# Substitutions in a nanobody against a serine/threonine-protein phosphatase

The target is a serine/threonine-protein phosphatase from Pseudomonadota.

Target sequence: MSHGFRAIGCATDVGAVRDHNEDAYRANASGHLLVVADGMGGHAAGEVASRITVDTVEAAVMAEGLDLVDALARAHANVVSAGADGRGHADMGTTCVACRTTVDGMQLAWVGDSRAYRYRGRTLEALTRDHSYVQSLVDAGVIDADRAESHPDRHILARCIGTSELSRSDIDRRAVAVGAGDRILLCSDGLTGQISAEAIGHILGAEGDDQEAADALVRAAVNAGGEDNVTVIVASVA

Starting nanobody, numbered sequentially rather than by an antibody scheme: DVQLQESGGGLVQAGGSLRLSCAASGSTRPFIIRGWWRQAPGKEREFVARILLNGDTRLADSVKGRFTISIDSAENTLALQMNRLKPEDTAVYYCFALQRNLYWGQGTQVTVSS

Structure prediction before any mutation:
Amino acid sequence: MSHGFRAIGCATDVGAVRDHNEDAYRANASGHLLVVADGMGGHAAGEVASRITVDTVEAAVMAEGLDLVDALARAHANVVSAGADGRGHADMGTTCVACRTTVDGMQLAWVGDSRAYRYRGRTLEALTRDHSYVQSLVDAGVIDADRAESHPDRHILARCIGTSELSRSDIDRRAVAVGAGDRILLCSDGLTGQISAEAIGHILGAEGDDQEAADALVRAAVNAGGEDNVTVIVASVA
Amino acid sequence: DVQLQESGGGLVQAGGSLRLSCAASGSTRPFIIRGWWRQAPGKEREFVARILLNGDTRLADSVKGRFTISIDSAENTLALQMNRLKPEDTAVYYCFALQRNLYWGQGTQVTVSS
């Protein structure tokens, strides 16, 4: 039974192609909370959306004790409000994936195609399901799952924080059993779009220190092309 | 509650043209992406074309230069203009649309005779 993280590593990089890093993250060890957000929007507004999101989620959980779904719903409202008020841009948005440990395991919530994984016994297991066009094609049996990462439309999101259409029921949640020896990876698609799940698993297996693992994951994604901003959090369950 | 209905299919000689349409009902929300897939007898369903809310299009290599995907703004209906049709274009054509869920039409038959 886990009550937190005994170690946390974080890394983020603008990548080799983009001019700005529109990803944001938070790792709050005392609150047992990890958050990654991948911002989008013109005029560098994506960084405004992602920053509002991680700040809102952290404040909602830490100061008010909200669950993660309610925290992401508030982040949505705040991003919409900011866009309407001219802070950022009206079309800005972001993904978000967040997790927090409890006495019974780990709670997870997400919107978009940023992901969470559990590494256990040399096995990397995806904990989230992307809110994306290509994931919908996979679910319908129209394309194979192994074709999703290379699909030309892989970046098209079905759900995004900051759009006027997002409702609370669109925020997915999951309770996950975790224990000592487990590692949790949260990441933006700048990682998963550049290196395979097999490569991610190898790096996690080779790098026992969480900060070294996070740095190695980001370095691998940048070396593979670095076409997007890349952000990772690697955390060891206590 | 979103329902998609294709129309415009039929029998045409090779080299001819057809225009498919897809009407949507049951929702006032915009579609993030709309498009067409097709399925020939004994084959898996294959991508034909899609158009995003912002108007950006993508077509399969096998149909580039011959097919055009568009939205009729007056009727807000999806269209597929198919020119210089070949027998290998014979298939059931399905429209699709994405909001939160992926919706499919029932399909319309296109038969291209030599």

All structures and binding outcomes here are computed predictions, untested by experiment.

## CDR1 and CDR3 at the target loop around A158

The first mutant is I32L, in CDR1, where the isoleucine rests against target A158. The result is a predicted loss, so the starting nanobody remains the reference, meaning the best design so far. Leucine still reaches A158, which suggests that side-chain shape matters beyond simply making contact.

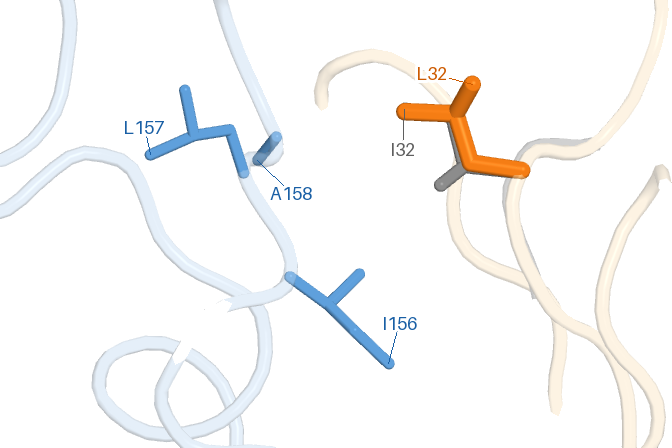
I32L beside target I156, L157 and A158, with the old side chain gray, the new one orange and target residues blue. Throughout, dashed lines are the polar contacts of just the one model drawn; a bond that most other predictions lack is treated as absent in the text.

R100G removes a CDR3 arginine that forms a salt bridge with target D170. This mutant is predicted to bind more tightly and becomes the reference. The glycine backbone hydrogen-bonds to target A158 and R159, binder N101 also bonds to R159, and binder I32 reaches target E165. Shedding the long side chain probably lets the loop settle closer.

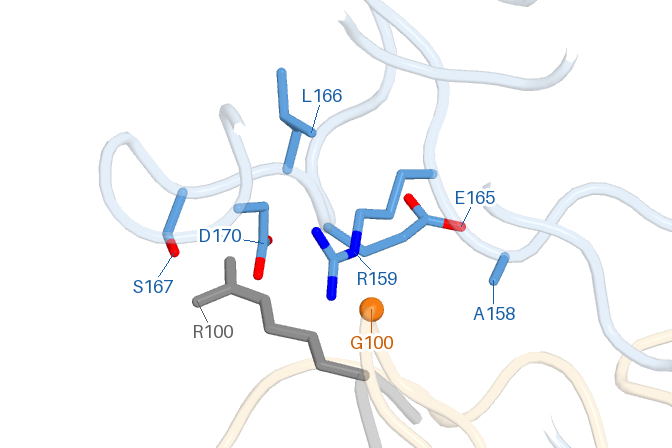
R100G with target A158, R159, E165 and D170.

Next, L53N changes a CDR2 residue with no lasting target contact, while G100A adds a methyl group to the glycine bonded to target A158 and R159. Together they give a predicted gain, and both are kept. N53 also makes no lasting contact. A100 keeps the R159 hydrogen bond and leans against that residue, although the A158 bond and binder I32's contact with E165 disappear. Better packing or less exposed hydrophobic surface could explain the gain, but neither substitution is isolated.

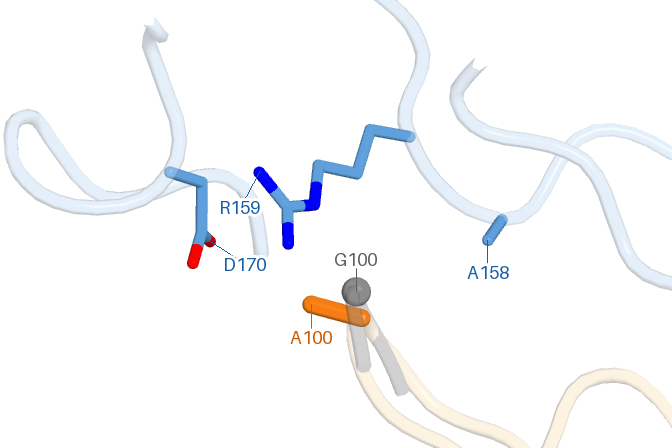
G100A with target A158, R159 and D170.

R29D comes with A100F. Binder R29 lies along target E165, hydrogen-bonds to its backbone and pairs with D170, while A100 holds target R159. The mutant is expected to be a much weaker binder. D29 only grazes E165, and F100 contacts R159, E165, L166 and D170 without the backbone hydrogen bond. An acid facing an acidic patch, bulk displacing the loop, or both may be responsible.

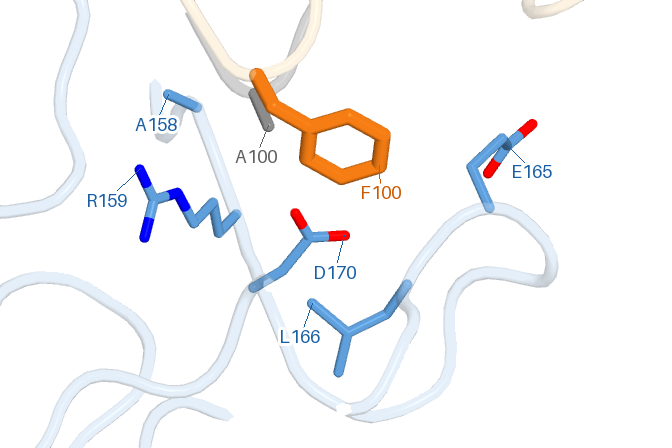
A100F with target R159, E165, L166 and D170.

I32F puts an aromatic ring where isoleucine meets target A158. A large predicted loss follows. Phenylalanine retains that contact, so the contacts alone do not explain it. As with leucine, the beta-branched isoleucine may simply fit better.

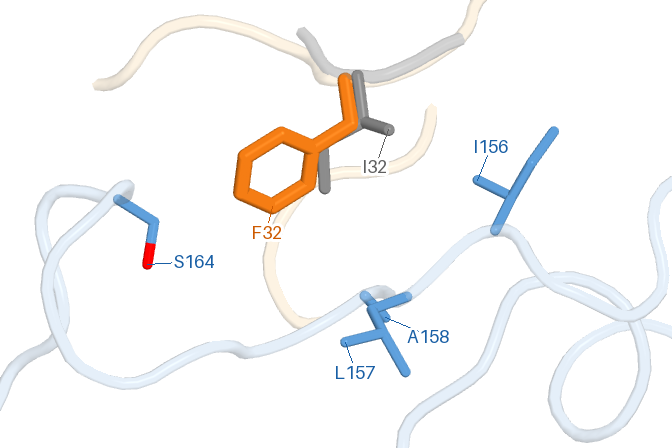
I32F with target I156, L157, A158 and S164.

## The patch around target Y133

I33W enlarges a CDR1 residue that sits against target Y133. It is predicted to be highly damaging. The nanobody can no longer be placed reliably on the target, possibly because the indole needs more room than this site offers.

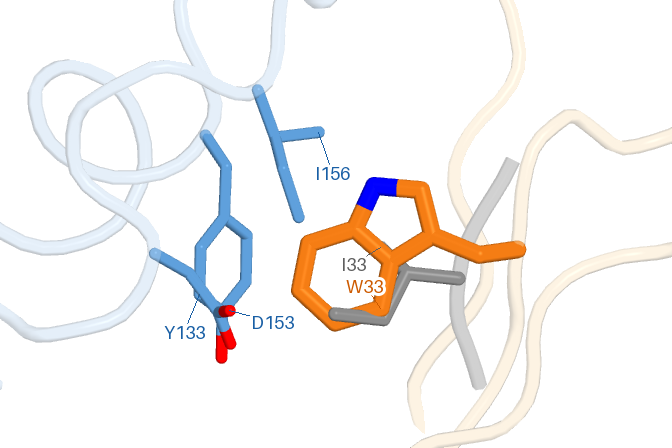
I33W with target Y133, D153 and I156.

L98P replaces the CDR3 leucine spanning target Y133 and A158. The mutant is predicted to bind far more weakly. No dependable bound arrangement emerges. Proline has less hydrophobic reach and restricts the backbone, either of which could upset CDR3.

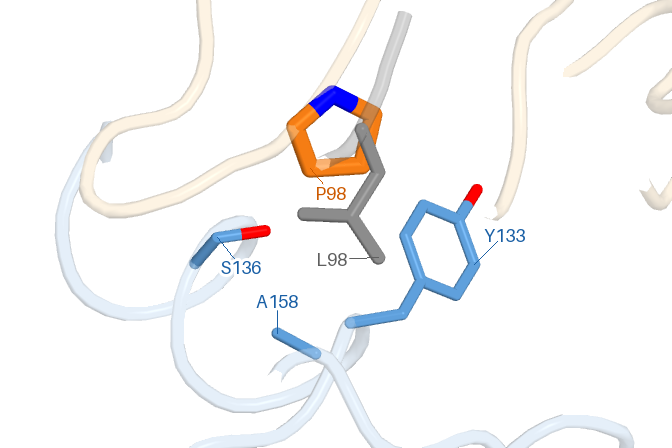
L98P with target Y133, S136 and A158.

## CDR2 opposite target D153

R50A shortens a binder arginine that forms a salt bridge with target D153. It is predicted to be tolerated, with no clear change, and the reference keeps R50. Alanine makes no persistent contact, and binder R58 loses touch with target P152. The bridge may be dispensable because R58 also pairs with D153.

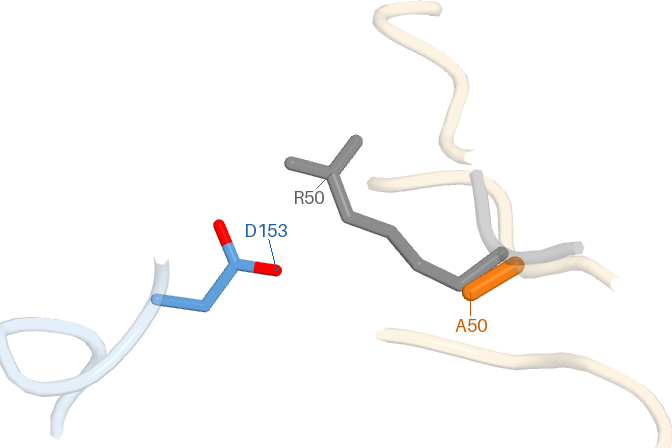
R50A opposite target D153.

R50D reverses the charge of the same D153 partner. Predicted binding is again about unchanged, and the reference stands. The two acids now sit close together, binder I33 takes over from L52 against target I156, and R58 leaves P152. These contacts do not readily explain why the like charges cost so little.

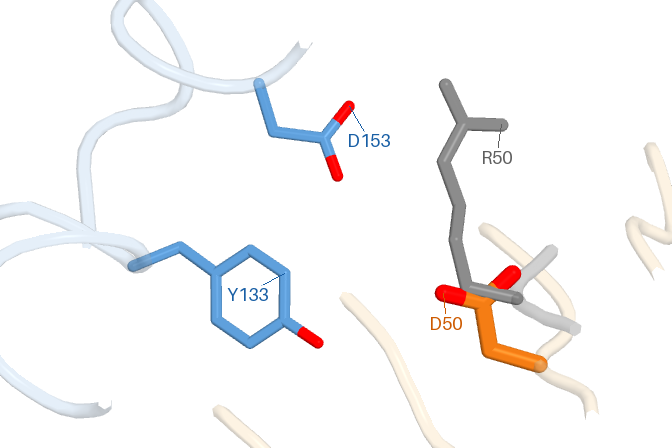
R50D with target Y133 and D153.

## CDR3 and its neighbors across the target's helix and loops

I32M and Q99W alter two binder residues at target A158, which I32 rests against and Q99 only brushes. The pair is expected to make a weaker binder. M32 gives up A158 for a faint contact with target L157, W99 meets target E165, and A100 gains a backbone hydrogen bond to A158. Losing the isoleucine is a plausible cause given the earlier mutants, though tryptophan may contribute.

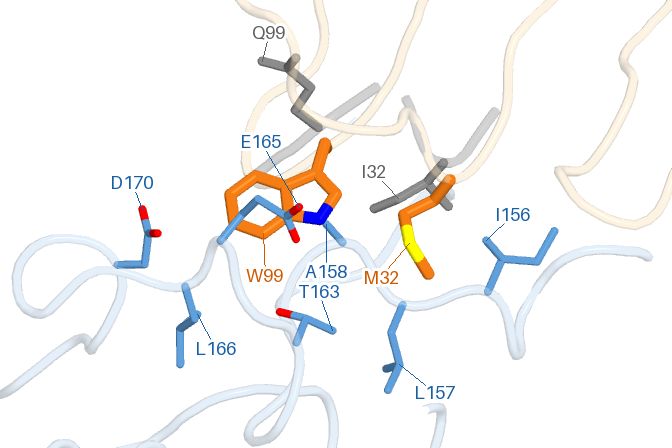
Q99W and I32M with target L157, A158 and E165.

F96Y and L98T both change binder residues touching target Y133, with L98 also reaching A158. This combination is predicted to be damaging. Y96 adds a hydrogen bond to Y133 and binder I33 reaches target I156, but T98 loses A158 and merely skims Y133 and S136. The new bond may not repay the lost hydrophobic packing, although the two effects cannot be separated.

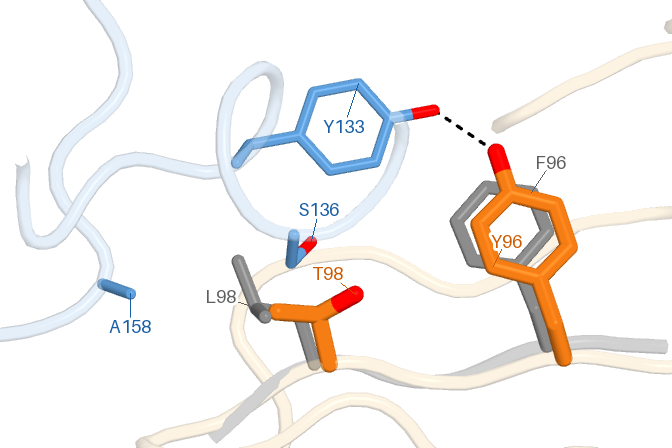
L98T and F96Y with target Y133, S136 and A158.

P30A is paired with L102R. The binder's proline touches target E165, and its leucine lies on the target helix at S136 and L137. The mutant is predicted to bind more weakly. A30 hardly reaches E165, R102 contacts target S136, D139 and A140, and binder F96 picks up L137. A looser CDR1 or a charge on a partly hydrophobic surface could be the cause.

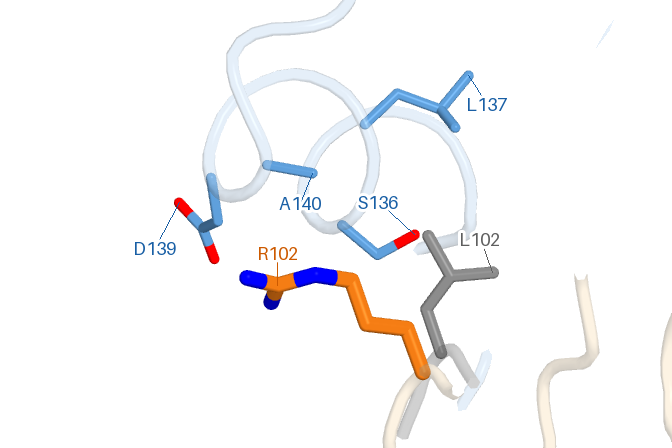
L102R with target S136, L137, D139 and A140.

F96I swaps the ring against target Y133 for a smaller, branched side chain. It is predicted to be advantageous and joins the reference. I96 still meets Y133, while binder I33 gains target I156 and A100 gains target D170. Less bulk here probably lets the surrounding surfaces close up.

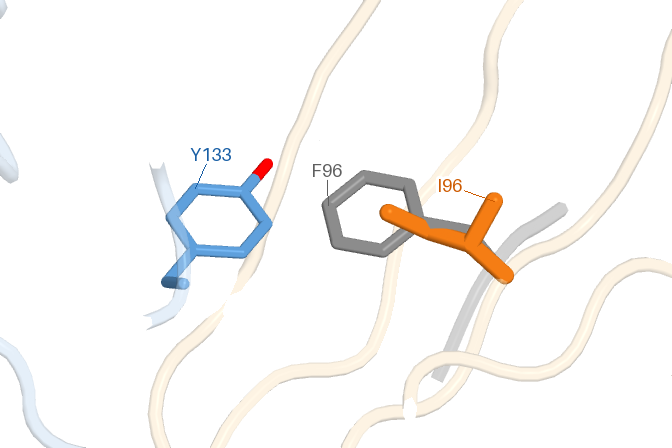
F96I against target Y133.

## Either side of target Y133: D153 and S136

R50L replaces the arginine paired with target D153 with a hydrophobic residue. The predicted loss is large. L50 scarcely reaches Y133 or D153, binder L52 leaves target I156, and binder W37 and L102 acquire contacts with Y133. Since alanine and aspartate are tolerated, rearrangement around the leucine seems likelier than the missing bridge as the cause. Those mutants carry F96, however, so the background may also matter.

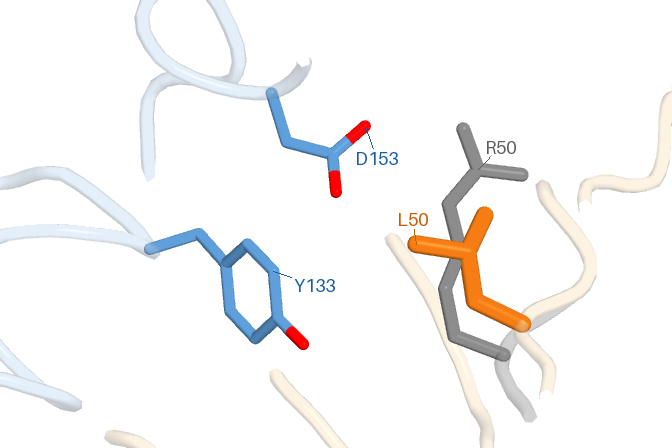
R50L with target Y133 and D153.

R50N and L102Y together change the partner of target D153 and the leucine resting on target S136. This is expected to be a far weaker binder. Its placement on the target is too uncertain to read contacts from, and this mutant alone cannot assign the blame.

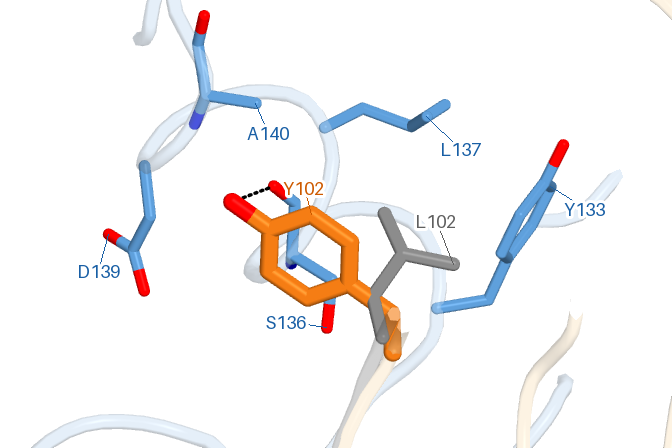
L102Y, from the pair with R50N, with target Y133, S136, L137, D139 and A140.

L102Y by itself replaces the leucine on target S136 while leaving R50 intact. It is predicted to be severely damaging. Tyrosine spreads over target Y133, S136 and L137, while A100 loses D170, hinting that the ring pushes CDR3 out of place. This substitution could account for the preceding loss, leaving the effect of R50N unknown.

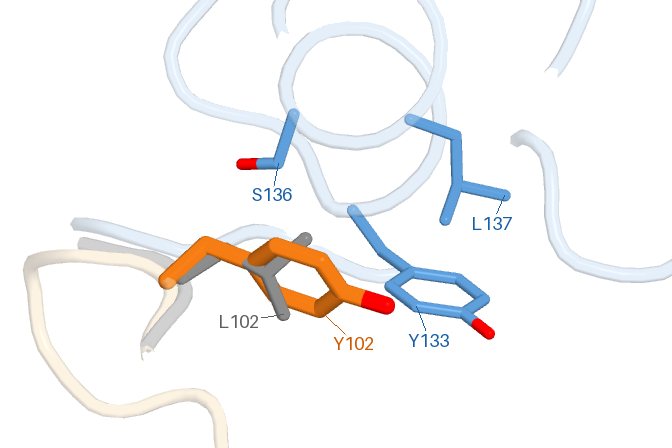
L102Y alone with target Y133, S136 and L137.

## What this target wants from a binder

The best design carries L53N, F96I and R100A, the last reached through glycine, and is predicted to bind much more tightly than the starting nanobody.

Final sequence: DVQLQESGGGLVQAGGSLRLSCAASGSTRPFIIRGWWRQAPGKEREFVARILNNGDTRLADSVKGRFTISIDSAENTLALQMNRLKPEDTAVYYCIALQANLYWGQGTQVTVSS

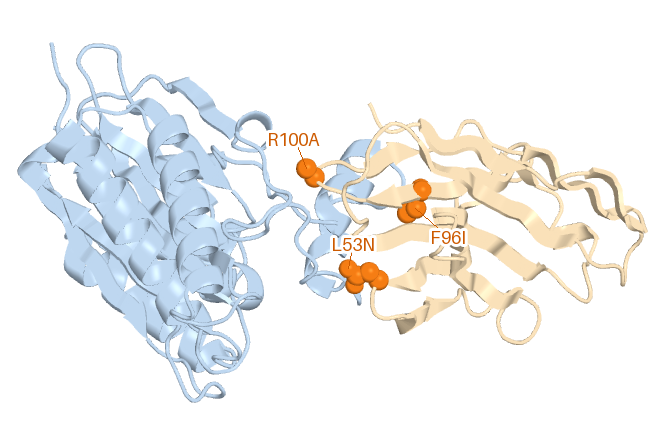
The final complex, with the target pale blue, the binder pale orange and side chains that differ from the start as orange spheres.

The predictions favor medium-sized aliphatic side chains at the center: binder I32, I33, I96 and L98 over target Y133, I156 and A158, with L102 on S136. Framework W37 and W104 cover the nearby hydrophobic surface around target V142, though neither is varied here.

At binder position 100, they favor a small residue whose backbone can hydrogen-bond to target R159, supported by N101. Binder R29 and R58 complement target D170 and D153, but salt bridges are not all needed: removing R100 is a predicted gain, and R50 can give way to alanine or aspartate, at least alongside F96.

The predictions argue against aromatic bulk at binder positions 32, 33 and 102, leucine at 32 or 50, and proline at 98. R29D, A100F, L98T and L102R are also suspect, though each is seen only in a pair. Across this surface, a close fit appears to matter more than a larger side chain touching more residues.